# Fitting a nanobody to an Asgard Ssb-like OB-fold protein

The starting design is a 117-residue nanobody set against a single-stranded DNA-binding (Ssb-like) OB-fold protein from the Asgard group. All structures and binding effects here are computed estimates that still await experimental testing.

Target sequence: MPTNICDIQPNTNVDIKARVLMMQPPRTVRSKQGSPLQVAEAILGDSTGRIPLTLWQKQIYLVKVGNVVEITSAYASSFQGITRITLGRTGRLKVIEDPEFPTLHDLLQEIREEDDD

Starting nanobody: QVQLQESGGGLVQAGGSLRLSCKASGITLSDYMVTWYRQAPGKERELVALIDPGGSEYTVDSVKGRFTISRDNVQNTVYLEMNNLKPEDTAVYYCNAYNFSTGADYWGQGTQVTVSS

The two are predicted to dock like this:
């Protein structure tokens, strides 16, 4: 059973089903050895919340906005008070078709309603 | 002052084409999720297409293959290219720019598209 995004706890491995709501542009960072690495952040959402997913290298190109993804064994961590997930060594991501999953429009609408002053 | 200005609407016969433009001032559109919505008389506003900061594009099934969204960062403009137009596409088309990080949410005034049979 996938974990609801609102229930994800840092320092755990989680299984989730979510829609990709937004992709940030890839950027280059350096490893401790000086090697260039590509990293990008995606925002995932379900009916309970949103969570950043950090994607490295070829992982960046596994998804696009609007995809529904099943992720197994993603690692959740906390950085500067924000819970986020990454695939790590154990995580697997699969793009699926799920007509019953909340639409991109509905999920984006929920975010706007939460951001109202 | 932030402004989004839509242009390119008009009257066209079925099977024709139009290109809508959403030009921004006061913000850099490439930092925003930019969405085209449309609203026909007596209907709810609906999402048509979007492009995110990462350049990922999404188009709803009803216009897939006919409508294309794109972005020109130099011109600070997002386009909606509409081909093979149908009377069902008749609506006011709105440009929206939304920033996930800040919650900033800007709308244009809309441009009328009318497709005659």
């Amino acid at each position: 059973m996938p974990t609801n995004i609102c229930d994800i706890q840092p320092n755990t491995n989680v299984d989730i089903k979510a829609r990709v709501l937004m992709m940030q542009p890839p950027r280059t960072v350096r490893s401790k050895q000086g090697s260039p690495l590509q990293v990008a952040e995606a925002i995932l959402g379900d009916s309970t919340g949103r969570i950043p997913l950090t994607l490295w290298q070829k992982q960046i190109y596994l998804v696009k906005v609007g995809n529904v993804v099943e992720i197994t064994s993603a690692y959740a961590s906390s950085f500067q008070g924000i819970t986020r997930i990454t695939l790590g060594r154990t995580g697997r991501l699969k793009v699926i078709e799920d007509p019953e999953f909340p639409t991109l429009h509905d999920l984006l609408q929920e975010i706007r309603e939460e951001d109202d002053d | 002052q932030v402004q989004l200005q839509e242009s390119g609407g008009g009257l066209v016969q079925a099977g024709g084409s139009l290109r809508l433009s959403c030009k921004a001032s006061g913000i850099t559109l490439s930092d925003y999720m930019v969405t085209w919505y449309r609203q026909a008389p007596g209907k709810e506003r609906e999402l048509v297409a979007l492009i995110d900061p990462g350049g990922s594009e999404y188009t709803v099934d009803s216009v897939k293959g006919r409508f294309t969204i794109s972005r020109d960062n130099v011109q600070n403009t997002v386009y909606l290219e509409m081909n093979n137009l149908k009377p069902e596409d008749t609506a006011v088309y709105y440009c929206n720019a939304y920033n996930f990080s800040t919650g900033a949410d800007y709308w244009g005034q809309g441009t009328q598209v009318t497709v005659s049979s």

Residues are numbered sequentially along each chain, without an antibody numbering scheme.

The binder's CDR2 lies along target M22 and M23 and reaches target K64, V65 and G66. Binder M33 in CDR1 and F100 in CDR3 meet a nonpolar patch around target M22 and L108. CDR3 and framework residues Y37 and L47 cover the target's helical residues from H105 to D115, with binder Y37, N96 and D105 converging on target R112.

Each round makes one substitution in the binder and compares it with the template, the best design so far.

## Round 1: P53T

Problem: How does replacing this CDR2 proline with threonine affect the design?

Solution: It ranks far lower, so the template stands. P53 rests against target M22, whereas threonine gives up that contact and hydrogen-bonds to the backbone of target M23. The new bond apparently cannot make up for proline's nonpolar ring and its restraint on the loop.

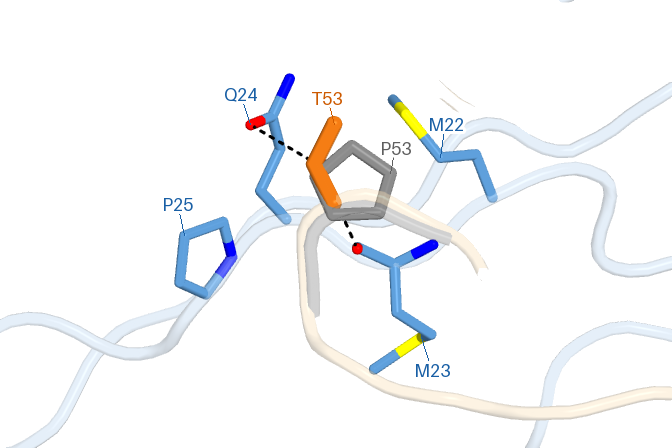
P53T beside target M22, M23, Q24 and P25, with the old side chain gray, the new one orange and target residues blue. Each close-up shows one of several predicted models, with close polar atoms joined by dashes; the description keeps to bonds found in a majority of the models.

## Round 2: F100L

Problem: What happens when leucine replaces phenylalanine in CDR3?

Solution: The rank is essentially unchanged, and F100 stays. The ring spans target L21, M22, I43, L108 and I111, while leucine reaches only M22 and I111. Nonpolar character may matter more here than covering the whole patch.

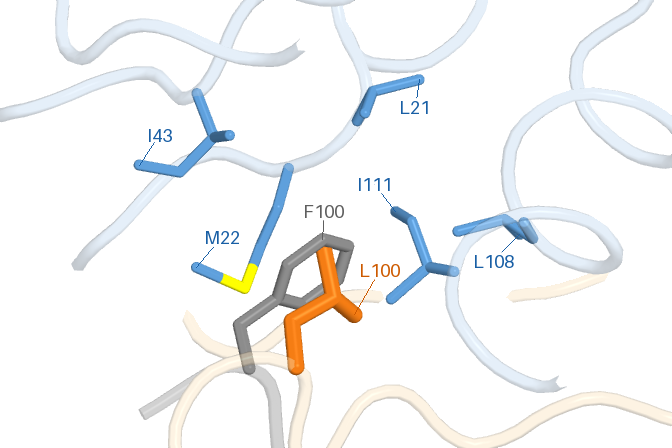
F100L with target L21, M22, I43, L108 and I111.

## Round 3: S56L

Problem: How does leucine fare in place of this CDR2 serine?

Solution: S56L is a much poorer predicted binder and is dropped. Serine nestles against target M23 and V65 and hydrogen-bonds to the V65 backbone. The variant cannot be placed reliably, plausibly because leucine is bulkier and has no hydroxyl for that bond.

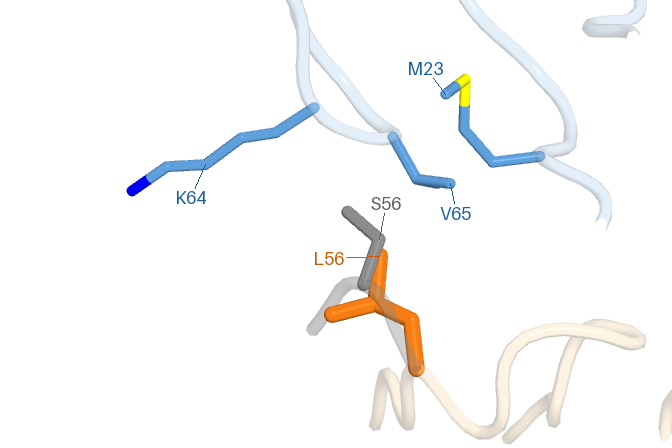
S56L with target M23, K64 and V65.

## Round 4: F100Y

Problem: What does adding a hydroxyl to the ring at position 100 do?

Solution: It is expected to reduce affinity sharply, and F100 remains. No dependable binding arrangement emerges. Phenylalanine's neighbours on the target are all hydrocarbon or methionine side chains, so the hydroxyl may be buried without a partner.

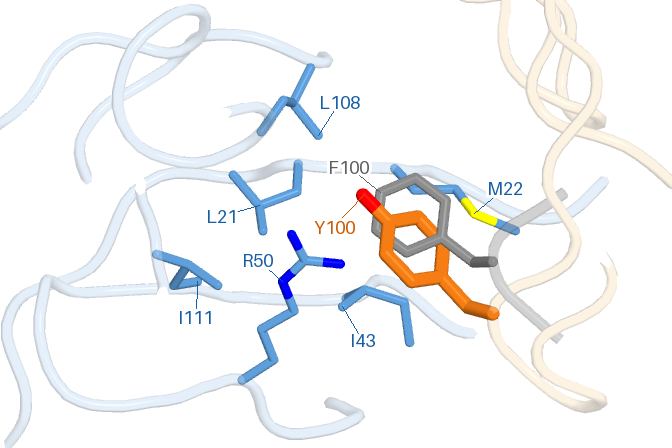
F100Y with target L21, M22, I43, R50, L108 and I111.

## Round 5: G54P

Problem: What follows from exchanging this CDR2 glycine for proline?

Solution: The variant is far inferior by the score and is set aside. G54 makes a backbone-to-backbone hydrogen bond with target M23. Proline, which has no amide hydrogen, loses it and instead touches target M23, Q24 and P25. Binder P53 also reaches target P25, but D52 loses its packing with target M23, and S56 lets go of target V65. The loop appears to shift off its anchors.

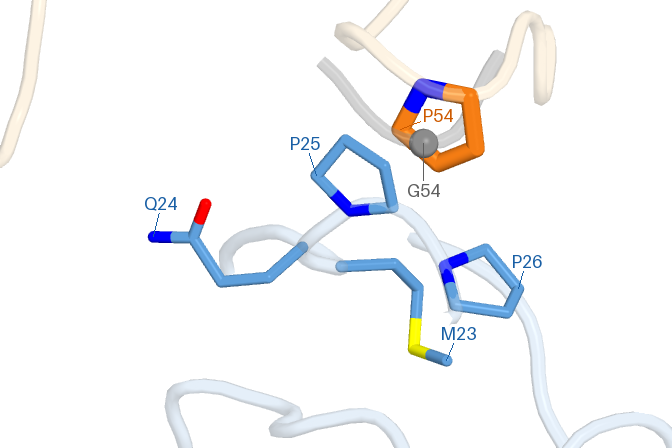
G54P with target M23, Q24, P25 and P26.

## Round 6: Y98K

Problem: How does lysine compare with this CDR3 tyrosine?

Solution: The two rank about level, so the template is unchanged. Y98 lies against target I111 and R112 and hydrogen-bonds to D115, while lysine only grazes target L108. Binder Y37, N96 and D105 all lose their bonds to target R112. In exchange, binder R45 gains a backbone hydrogen bond to target H105, and F100 meets target R50. These gains may offset the losses, though the contacts do not settle it.

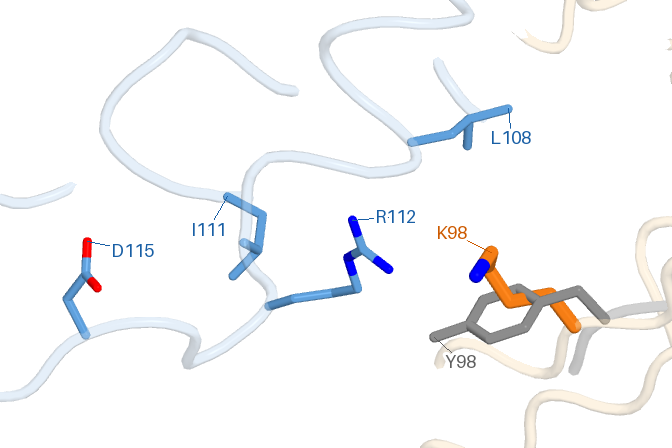
Y98K with target L108, I111, R112 and D115.

## Round 7: L50Y

Problem: What is the effect of tyrosine at position 50 in CDR2?

Solution: The design ranks much lower, and L50 is retained. Leucine fits against target V65 and L104, whereas the tyrosine variant has no trustworthy placement. A long, rigid ring probably overfills that space.

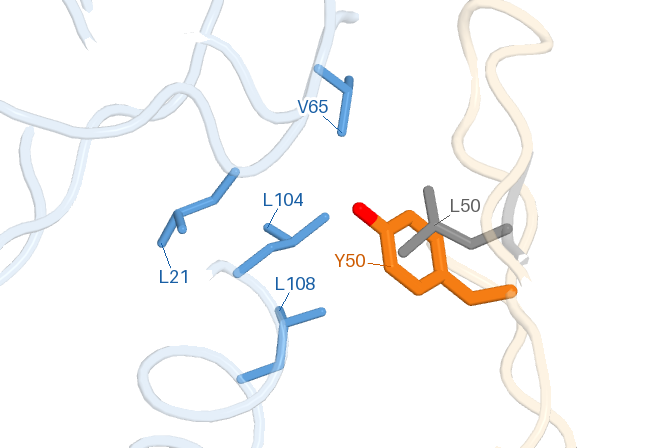
L50Y with target L21, V65, L104 and L108.

## Round 8: D52S

Problem: What happens when this CDR2 aspartate becomes serine?

Solution: D52S is expected to enhance affinity and becomes the template. Serine keeps both the contact with target M23 and the hydrogen bond to its backbone. It no longer touches target M22, nor does binder M33, and Y98 parts from target R112. Since contacts are only lost, the likely benefit is making the same bond without burying a charge among methionines.

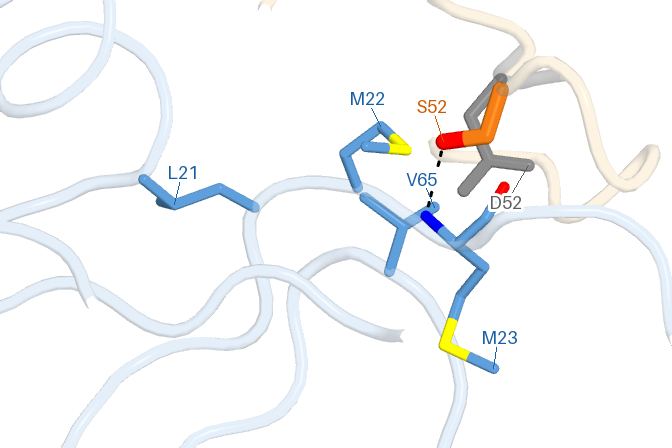
D52S with target L21, M22, M23 and V65.

## Round 9: Y98L

Problem: With S52 in place, how does leucine do at position 98?

Solution: It ranks higher, and Y98L joins the template. Tyrosine's contact with target I111 and hydrogen bond to D115 give way to a faint touch on R112, while binder M33 regains target M22. A smaller residue may let its neighbours settle, although the contacts explain little. As lysine also suggests, the D115 bond seems dispensable.

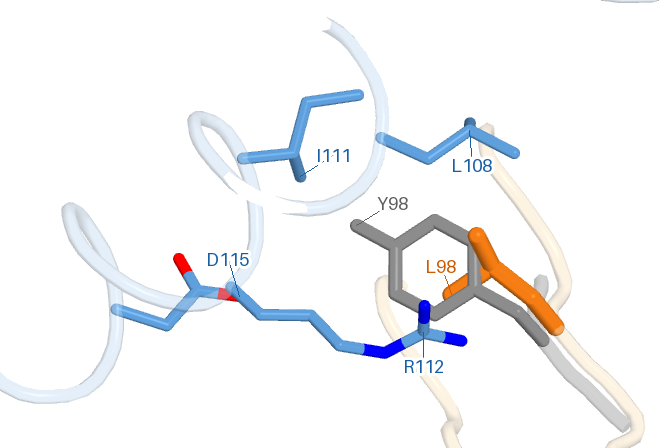
Y98L with target L108, I111, R112 and D115.

## Round 10: F100R

Problem: How does the design respond to arginine at position 100?

Solution: It becomes a far poorer predicted binder, so F100 is kept. The modelled complex is too uncertain to read contacts from. Arginine would bring a charge into the nonpolar patch of target L21, M22, I43, L108 and I111, which fits the result with tyrosine.

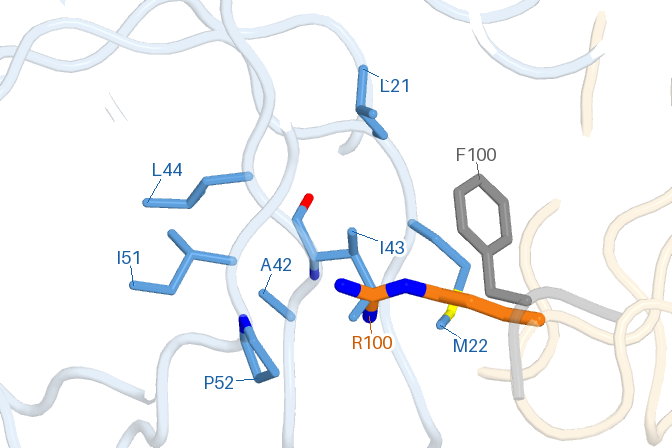
F100R laid onto the earlier design's pose, with target L21, M22, A42, I43, L44, I51 and P52.

## Round 11: D105L

Problem: What comes of replacing this CDR3 aspartate with leucine?

Solution: The substitution is expected to reduce affinity and is not adopted. The salt bridge to target R112 dwindles to a glancing contact, and binder Y37 and N96 lose their hydrogen bonds to that arginine too. D105 seems to hold it in position for both.

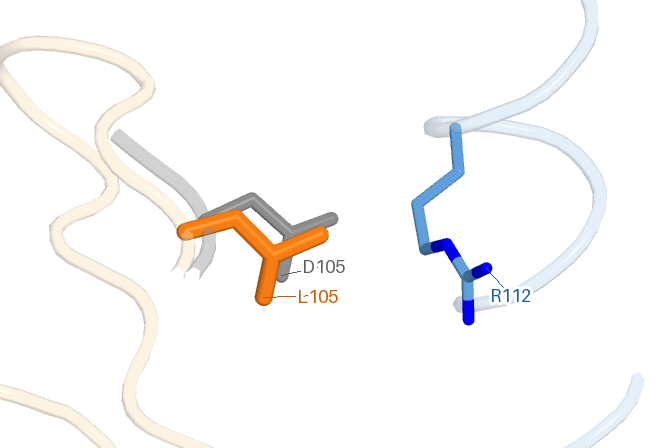
D105L with target R112.

## Round 12: P53Q

Problem: How does glutamine compare with proline at position 53?

Solution: Glutamine is inferior by the score, and P53 stays. It preserves the contact with target M22, and binder D105 even gains packing with target R112, so contacts do not account for the drop. Together with threonine, it suggests that proline helps by shaping the loop.

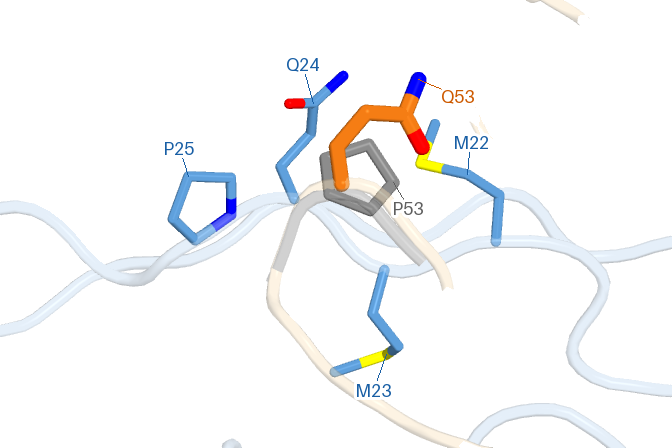
P53Q with target M22, M23, Q24 and P25.

## Round 13: G54S

Problem: What does serine do at position 54?

Solution: Predicted affinity hardly moves, and the template keeps glycine. Serine retains the backbone hydrogen bond with target M23 and adds contacts with M23 and Q24. A small side chain seems acceptable while that bond survives.

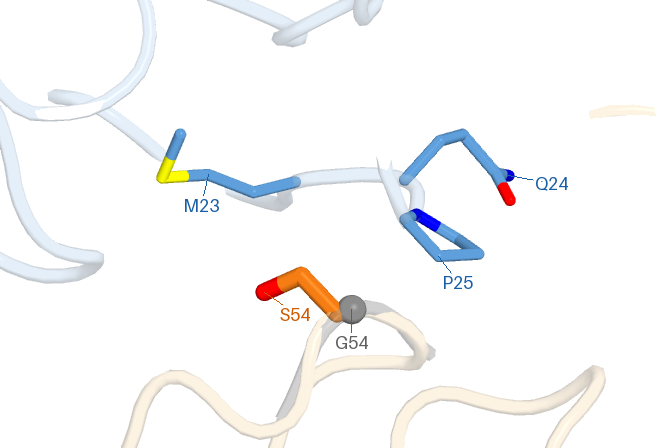
G54S with target M23, Q24 and P25.

## Round 14: M33N

Problem: How does asparagine perform in place of this CDR1 methionine?

Solution: M33N is a better predicted binder and is carried forward. Methionine touches target M22 and L108. Asparagine keeps M22, leaves L108 and hydrogen-bonds to the backbone of target L21. Binder L47 takes over target L104 from L50, and D105 gains packing with target R112. The gain plausibly comes from satisfying a backbone group at the edge of the nonpolar patch.

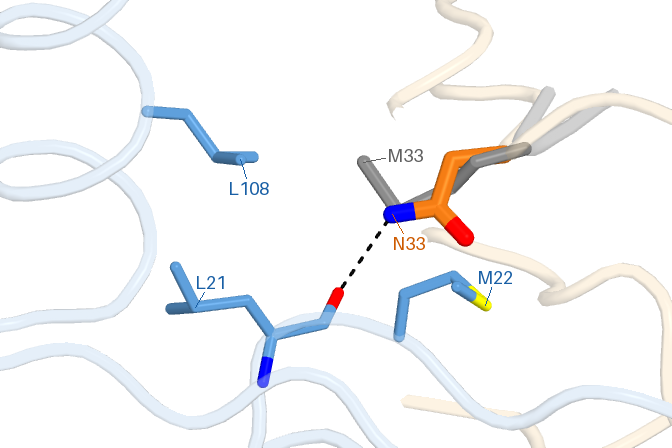
M33N with target L21, M22 and L108.

## Round 15: S56E

Problem: What changes with glutamate at position 56?

Solution: The variant ranks lower, leaving S56 in place. Glutamate still touches target M23 and V65 but loses the hydrogen bond to the V65 backbone, and binder L50 loses V65 as well. As with leucine, a larger residue without the hydroxyl seems a poor fit.

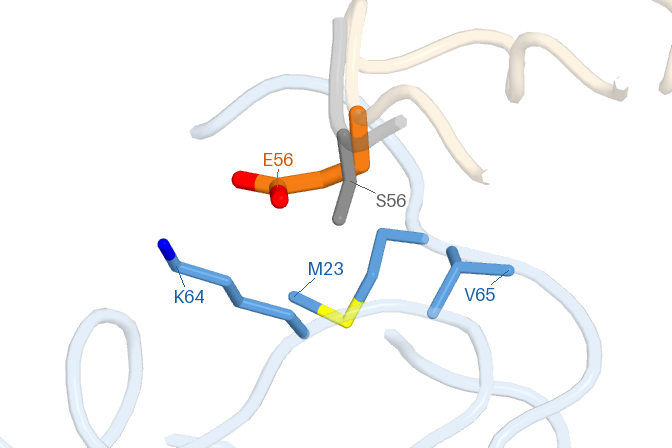
S56E with target M23, K64 and V65.

## Round 16: F100I

Problem: How does isoleucine compare at position 100?

Solution: By the score the two are comparable, and F100 remains. In this template phenylalanine touches target L21, M22, I43 and I111, and isoleucine keeps all but L21. Like leucine, it suggests that the patch needs a hydrocarbon side chain but not necessarily a ring.

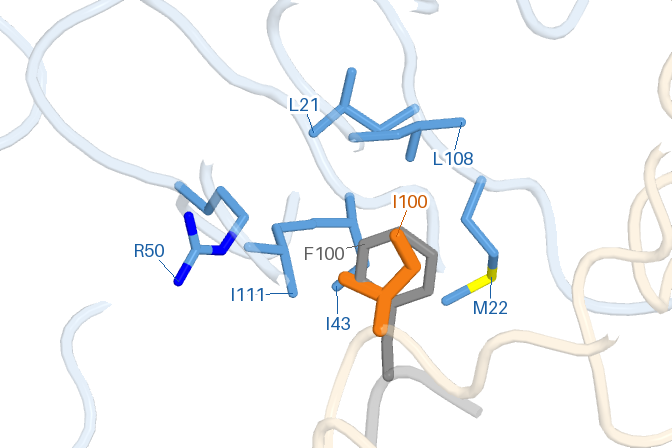
F100I with target L21, M22, I43, R50, L108 and I111.

## Round 17: L50F

Problem: What is the effect of phenylalanine at position 50?

Solution: A large fall in affinity is predicted, so L50 stays. Leucine sits against target V65, while the variant finds no convincing binding position. Tyrosine behaves likewise, which points to ring size or shape more than to its hydroxyl.

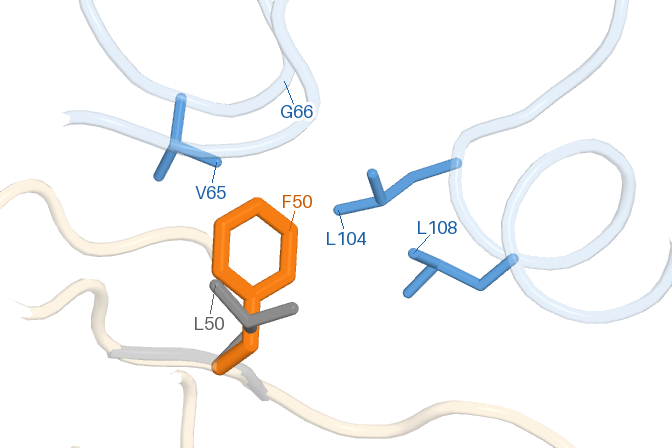
L50F laid onto the earlier design's pose, with target V65, G66, L104 and L108.

## Round 18: G54K

Problem: How does lysine fare at position 54?

Solution: It ranks far lower and is discarded. Glycine's backbone bond to target M23 gives way to an uncertain complex. Because serine is tolerated, lysine's length or charge is the likelier obstacle.

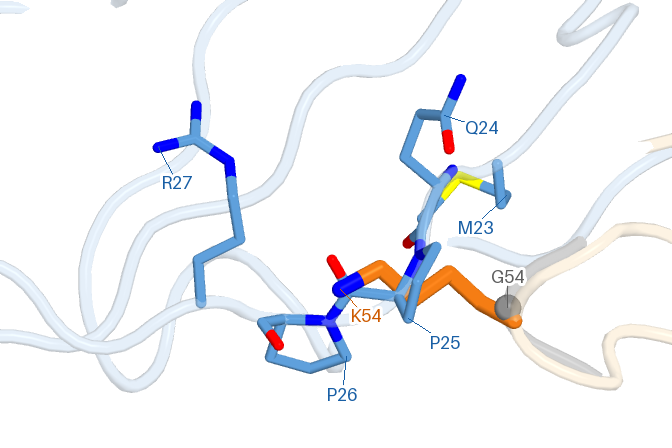
G54K laid onto the earlier design's pose, with target M23, Q24, P25, P26 and R27.

## The resulting design

The best design carries D52S, Y98L and M33N. It ranks far higher than the start, and its interface is predicted with confidence.

Final nanobody: QVQLQESGGGLVQAGGSLRLSCKASGITLSDYNVTWYRQAPGKERELVALISPGGSEYTVDSVKGRFTISRDNVQNTVYLEMNNLKPEDTAVYYCNALNFSTGADYWGQGTQVTVSS

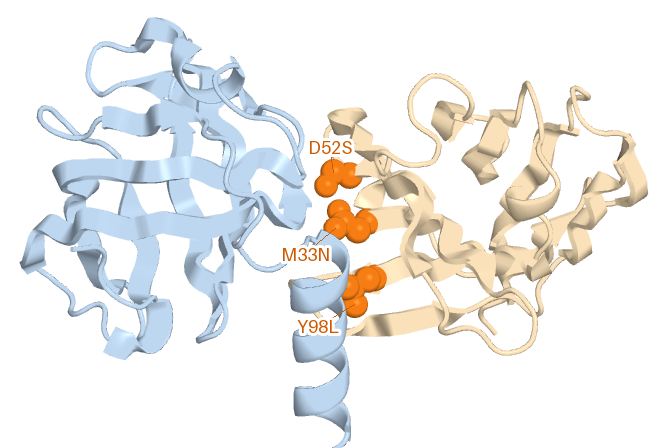
The whole final complex, with the target pale blue, the binder pale orange and side chains that differ from the start as orange spheres.

## What this target wants

The predictions favor small, neutral hydrogen-bonding partners for the target's backbone: binder N33 for target L21, S52 and the backbone of G54 for target M23, and S56 for target V65. They favor proline at binder position 53 and glycine or serine at 54.

The patch of target L21, M22, I43 and I111 is predicted to suit phenylalanine, leucine or isoleucine at binder position 100. Beside target V65, leucine is preferred at position 50. Target R112 is best met by binder D105, supported by Y37 and N96, while leucine serves at 98 with little direct contact.

The modelled results argue against aromatic rings at binder position 50, proline or lysine at 54, larger side chains at 56, polar or charged groups at 100, and a nonpolar replacement for D105.